Student: The target is an acetyltransferase from Lactobacillus: MQVRTRCFQSLDYEDLCRVHDAARLQEMKIGGVEKYFIPFKEAPYWYNFFDSEIRIVEVNNEFAGFAAYKPHNLAYFYIDPQFQRRGIGDQLLASVLPNIRRPIRLEVFSANIAAKALYAKHGFKIIKTVKESWWSDPKSEPVSSDTMELV

The starting design is a 66-residue minibinder: SREEANRAFDRLIKELSELFKQHYREFNATDSRKGPKGLDEEEYLEKSAEVWARINREFDEFLASI

Here is the predicted structure of the unmutated complex.
Amino acid sequence: MQVRTRCFQSLDYEDLCRVHDAARLQEMKIGGVEKYFIPFKEAPYWYNFFDSEIRIVEVNNEFAGFAAYKPHNLAYFYIDPQFQRRGIGDQLLASVLPNIRRPIRLEVFSANIAAKALYAKHGFKIIKTVKESWWSDPKSEPVSSDTMELV
Amino acid sequence: SREEANRAFDRLIKELSELFKQHYREFNATDSRKGPKGLDEEEYLEKSAEVWARINREFDEFLASI
């Protein structure tokens, strides 16, 4: 299994959209909010997504995941579900963390035990937990999210 | 060249991001993936449909050209 990381390029756009949609939907199912899923090509955060540094991970020359980050913030971190549990997320995270100005913060659903274990392995610690209704449905049952930080 | 395609992509992104901002003045989509304040999902999708149709069509055209 050949794993490598590289910078995002324009020809990656369709693969990025595809992997976002697959991994984000899985993430939202874990958080119990899958009914509010919006594809990347319709997402409200699209407009500032490309202000981030974007790094891609490939497995045998296939687009397998990406991370998007800014100073002090790991904003997006997604591995294609078909490539999960093979150490790919660990390798991508290790490749991006040296490039992000410390302290580094991220948001994760409290129920996403696997993602939190991965972040904790790399030194992140939970610093805040909040429960709030989903932004698009103020009457929704509150969902619990953790802020994790690496100093 | 690939470098020229990446620069053209960056210019297109900037242009379309400004178009999108004209419709949503207080998009502070922090890294927590929050949406626009005061809009439910159905209202957001309905109000953004025309802008997204244009954005996605322009990307399709760009990708076909490189």
């Amino acid at each position: 299994m050949q794993v490598r990381t590289r910078c995002f390029q324009s020809l990656d756009y369709e693969d990025l959209c595809r992997v976002h949609d697959a991994a984000r939907l899985q993430e939202m199912k874990i958080g119990g909010v899958e009914k509010y899923f919006i594809p990347f090509k319709e997402a409200p955060y699209w407009y500032n997504f490309f202000d981030s540094e974007i790094r891609i991970v490939e497995v045998n020359n296939e687009f397998a995941g990406f991370a998007a980050y800014k100073p002090h913030n790991l904003a997006y971190f997604y591995i294609d579900p078909q490539f999960q549990r093979r150490g790919i997320g660990d390798q991508l995270l290790a490749s991006v963390l040296p490039n992000i100005r410390r302290p580094i913060r991220l948001e994760v659903f409290s129920a996403n035990i696997a993602a939190k274990a991965l972040y904790a392995k790399h030194g992140f610690k939970i610093i805040k937990t909040v429960k709030e209704s989903w932004w698009s449905d103020p009457k929704s049952e509150p969902v619990s999210s953790d802020t994790m930080e690496l100093v | 060249s690939r470098e020229e395609a990446n620069r053209a992509f960056d210019r297109l992104i900037k242009e379309l991001s400004e178009l999108f901002k004209q419709h949503y003045r207080e998009f502070n989509a922090t890294d927590s993936r929050k949406g626009p304040k005061g809009l439910d999902e159905e209202e957001y999708l309905e109000k953004s449909a025309e802008v997204w149709a244009r954005i996605n069509r322009e990307f399709d055209e760009f990708l076909a050209s490189i």

How does it sit?

Tutor: Two helices and their connecting loop meet the target. Binder I13, L16, W52, I55 and F59 surround target W46, while binder F20, K21 and F27 lie against target Y47. Binder Y44 and W52 hydrogen-bond to the target backbone at E42, and binder N56 does so at target K41. All structures and outcomes here are model predictions, and none is an experimental finding.

Student: With that as the reference, what does P36->L + Y44->F do?

Tutor: It is predicted to be very damaging. Both original residues touch target P44 and W135, and phenylalanine lacks the hydroxyl with which binder Y44 can bond to the target backbone. The mutant cannot be placed reliably, and neither mutation can be blamed alone.

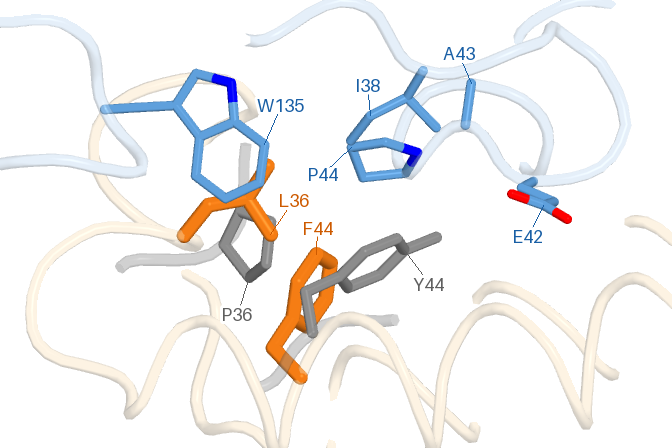
P36->L + Y44->F is overlaid on the reference pose near target E42, P44 and W135, with old side chains gray, new ones orange and target residues blue. Here and below, any dashes link polar atoms that lie close in one sampled model; the text follows the consensus of the predictions, so the two can differ.

Student: And A29->Q + Y44->W?

Tutor: This mutant is predicted to bind worse. Binder A29 originally rests on target Y45, and binder Y44 fits among target I38, E42, P44 and W135. Larger replacements might crowd these sites, but their placement is uncertain.

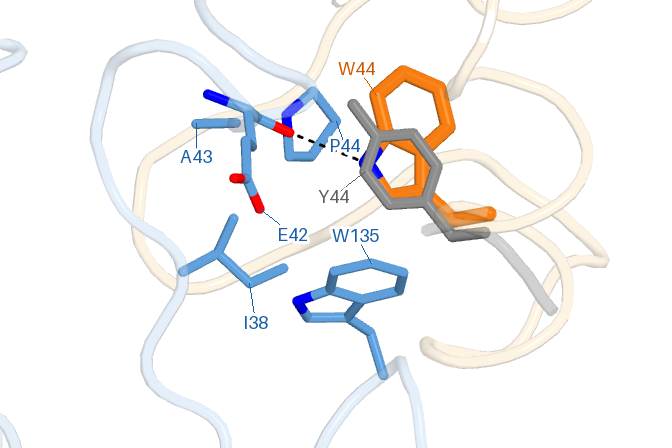
Y44->W is shown beside target I38, E42, P44 and W135.

Student: What about I13->Q + N56->Y?

Tutor: The modelled interface deteriorates sharply. Binder I13 covers target W46 and F50, and binder N56 bonds to the backbone of target K41. Added polarity at the aromatic patch or loss of that bond could hurt, though there is no trustworthy pose to check.

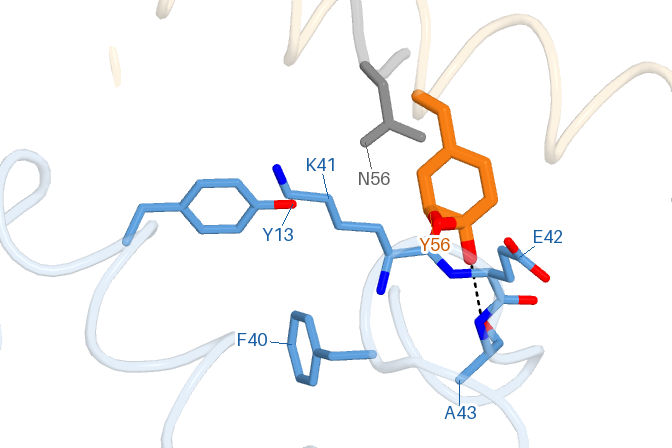
N56->Y is shown with target Y13, F40, K41 and E42.

Student: How does D40->T fare?

Tutor: It is predicted to be advantageous and becomes the reference. Either loop residue only grazes target S136. Neighbouring binder E41 gains hydrogen bonds to target W134 and S136, although some packing on target P44 and W135 is lost. Threonine may act indirectly, by shaping the turn into the second helix.

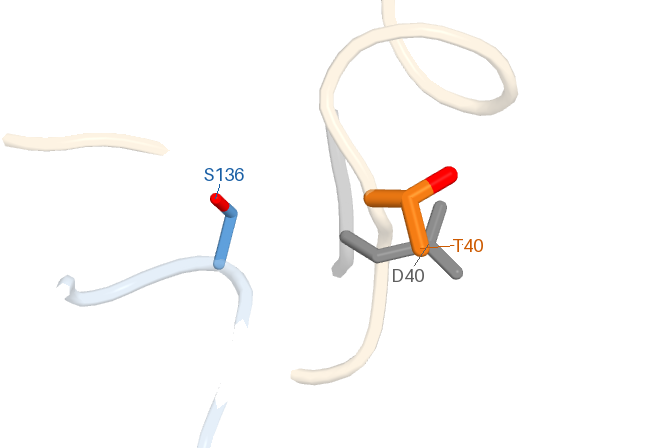
D40->T is shown next to target S136.

Student: What happens with A5->S + E41->I?

Tutor: The modelled interface improves, and both are kept. Binder position 5 still just brushes target S10. Binder I41 gives up the glutamate's hydrogen bonds, stays against target Y36 and I38, and adds packing on target W135 and S136. A nonpolar side chain plausibly suits this largely hydrophobic patch, but its effect is not isolated.

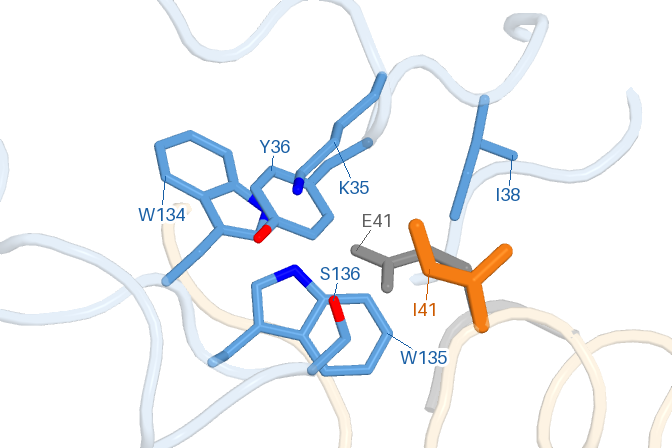
E41->I is shown among target Y36, I38, W134, W135 and S136.

Student: And T40->I?

Tutor: Predicted binding is far worse, so threonine stays. It hardly touches target S136, and the mutant has no dependable pose. Since both side chains are beta-branched, the hydroxyl may matter for local structure.

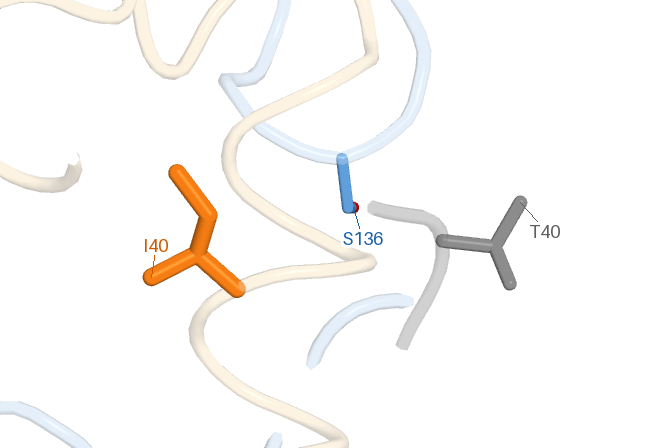
T40->I is overlaid on the reference pose beside target S136.

Student: What does Y44->F do alone?

Tutor: It is predicted to be severely damaging. Binder Y44 bonds to the backbone of target E42 and contacts target I38, P44 and W135. Phenylalanine loses the bond and touches only target A43 and P44, suggesting that the hydroxyl also positions the ring.

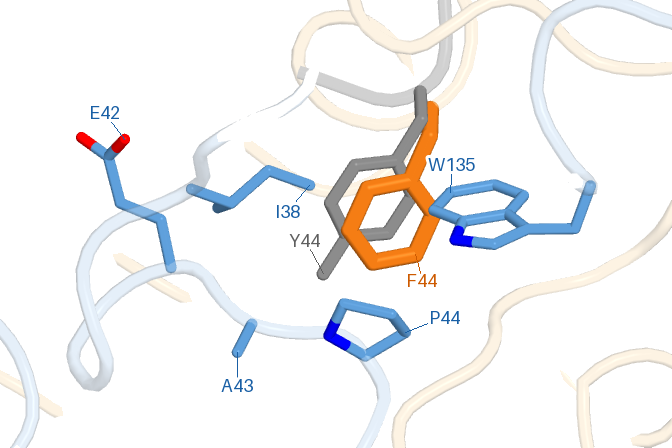
Y44->F is shown with target I38, E42, A43, P44 and W135.

Student: How about D31->P + P36->V?

Tutor: The pair is predicted to bind better and joins the reference. Binder D31 has no consistent partner, whereas proline meets target P44 and Y47. Binder V36 preserves the contacts with target P44 and W135. The new proline may add nonpolar surface and stiffen the loop, though either mutation could contribute.

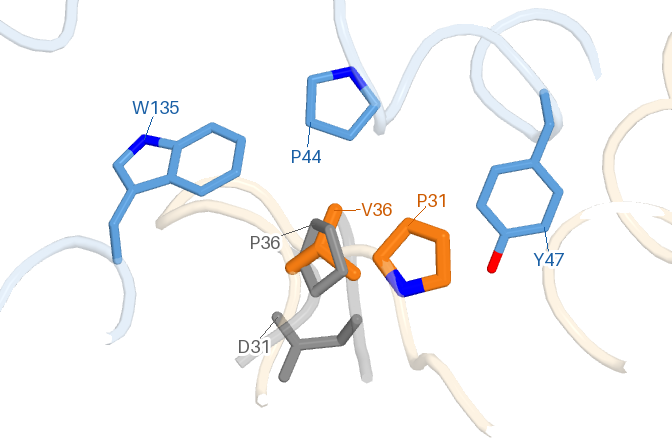
D31->P + P36->V is shown against target P44, Y47 and W135.

Student: What of L45->A + L63->Q?

Tutor: The modelled interface deteriorates. Alanine loses a marginal contact with target E42, glutamine touches target E14 as leucine does, and binder I41 leaves target W135. Either leucine might help support the second helix.

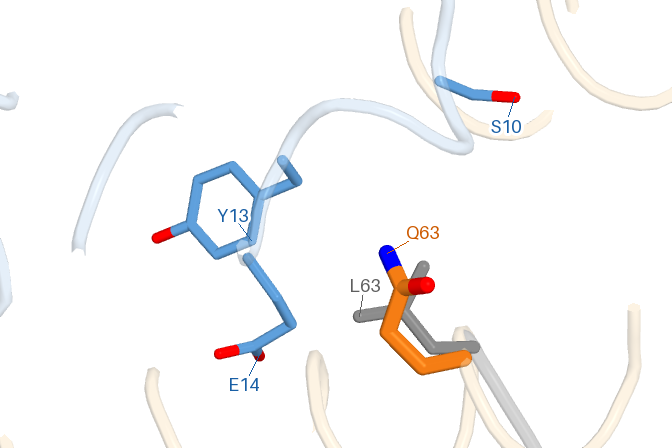
L63->Q is shown near target S10, Y13 and E14.

Student: And S32->Y?

Tutor: This mutant is predicted to bind much worse. Serine skims target P44 and Y45, while tyrosine finds no lasting contact. Binder P31, R33 and I41 lose their packing on target P44, Y76 and W135 respectively, so the bulky ring probably disturbs the loop.

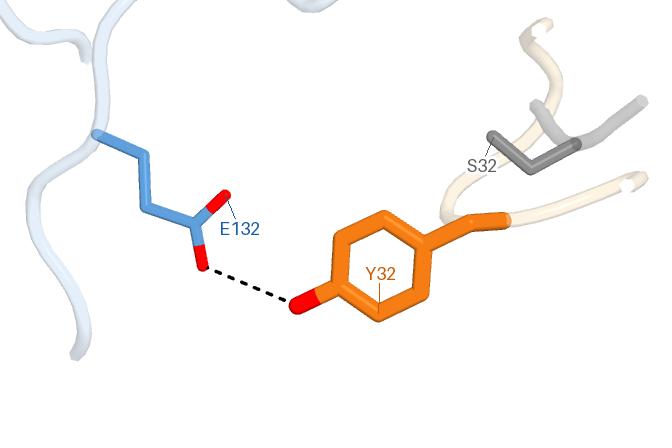
S32->Y is shown with target E132.

Student: What comes of R33->I + L63->R?

Tutor: Together they are predicted to be damaging. Binder R33 lies on target Y76 and hydrogen-bonds with target A75 and R24, despite the latter's like charge. Isoleucine only brushes target Y45 and Y76. Binder R63 touches target E14 without forming a salt bridge. The lost loop contacts are a plausible cause, though the pair leaves that open.

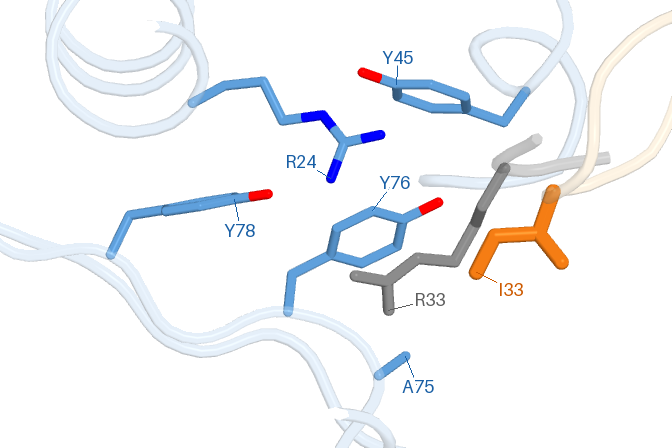
R33->I is shown among target R24, Y45, A75 and Y76.

Student: How does F59->I compare?

Tutor: It is predicted to bind better and is carried forward. Isoleucine still meets target Y13 and W46, while binder F9, F62 and L63 lose contact with target F50, S10 and E14 respectively. These contacts do not explain the gain.

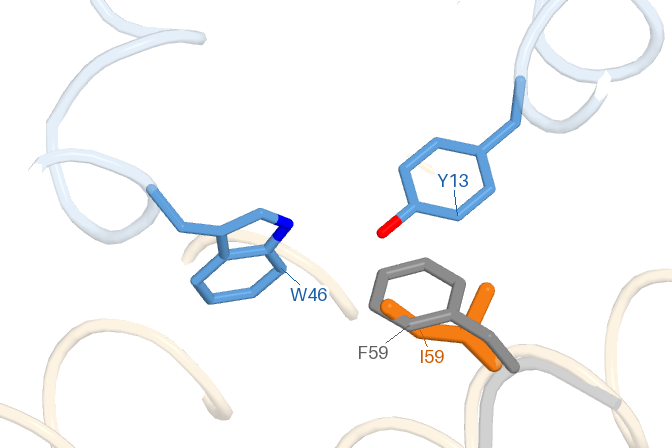
F59->I is shown beside target Y13 and W46.

Student: And F9->I?

Tutor: It is predicted to be tolerated, with no clear gain, so binder F9 stays. Isoleucine keeps target S10 but trades target F8 and Y13 for L11. Binder S5 and N6 also reach target L11, perhaps offsetting the losses.

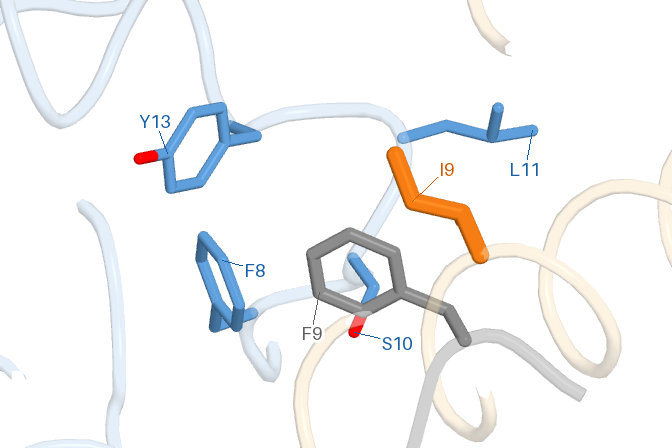
F9->I is shown with target F8, S10, L11 and Y13.

Student: What about I13->L?

Tutor: Predicted binding is about the same, and the reference stands. Both side chains cover target W46 and F50, suggesting that either aliphatic shape fits.

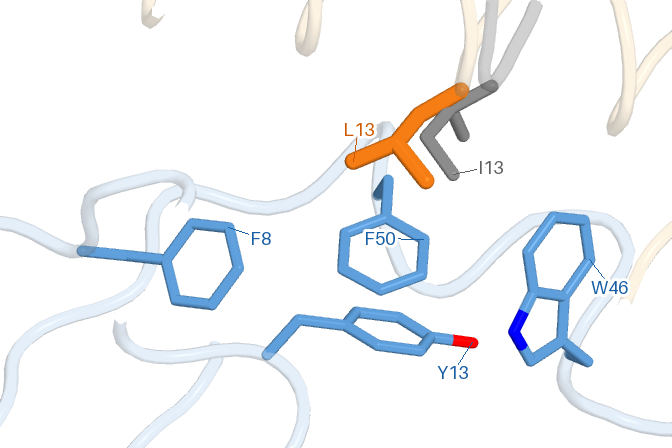
I13->L is shown near target F8, Y13, W46 and F50.

Student: What does K34->W do?

Tutor: The swap is predicted to be neutral and is not kept. Lysine's salt bridge to target E132 gives way to a hydrogen bond, with packing on target E132 and W134, while backbone bonding to target W135 persists. The ring's contacts may compensate for the lost charge pair.

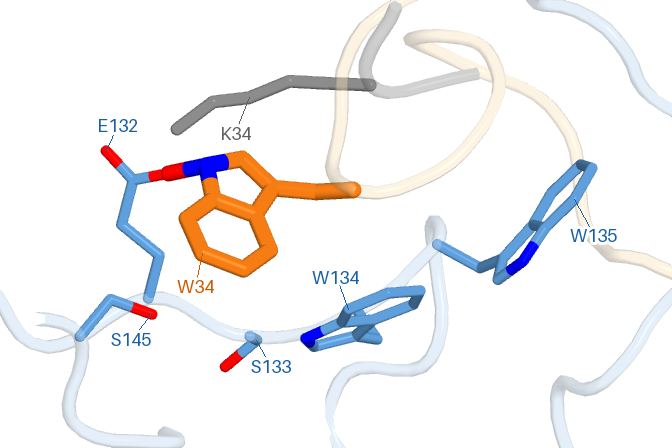
K34->W is shown beside target E132, W134 and W135.

Student: And F20->L?

Tutor: The modelled interface improves, making this the reference. Leucine keeps target Y47 and exchanges target P44 for W46. Binder K21 gains a salt bridge to target D51, and binder Y24 packs against target P44 and bonds to its backbone, although binder S17 and P31 lose bonds to target Y47. The smaller side chain may let the helix settle differently.

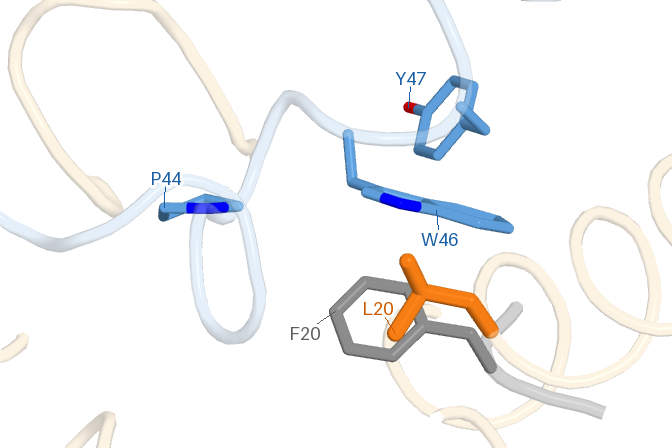
F20->L is shown with target P44, W46 and Y47.

Student: Which design is best overall?

Tutor: The one carrying A5->S + F20->L + D31->P + P36->V + D40->T + E41->I + F59->I, which is predicted to bind far better than the start: SREESNRAFDRLIKELSELLKQHYREFNATPSRKGVKGLTIEEYLEKSAEVWARINREIDEFLASI

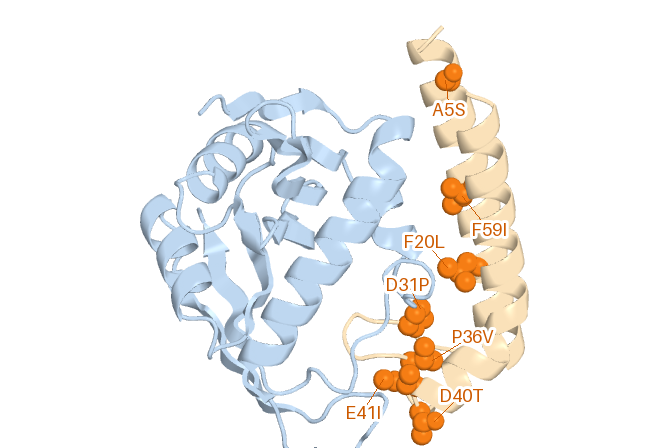
The final complex shows the target in pale blue and the binder in pale orange, with side chains that differ from the start as orange spheres.

Student: What does this target want from a binder?

Tutor: The predictions favor aliphatic side chains at binder positions 13, 20 and 59 around target W46, and tyrosine at binder position 44 to bond with the target backbone. Binder W52 and N56 also bond to that backbone, though neither is varied alone. Binder P31 and V36 cover target P44, and binder I41 covers target Y36 and I38, but the support for each comes from paired mutations. Threonine is favored at binder position 40, while position 9 accepts phenylalanine or isoleucine, and position 34 lysine or tryptophan.

On the binder, the predictions argue against removing the Y44 hydroxyl, or placing tyrosine at 32 or isoleucine at 40. Less certainly, they discourage making position 13 polar or giving up the hydrogen bonds of R33 and N56.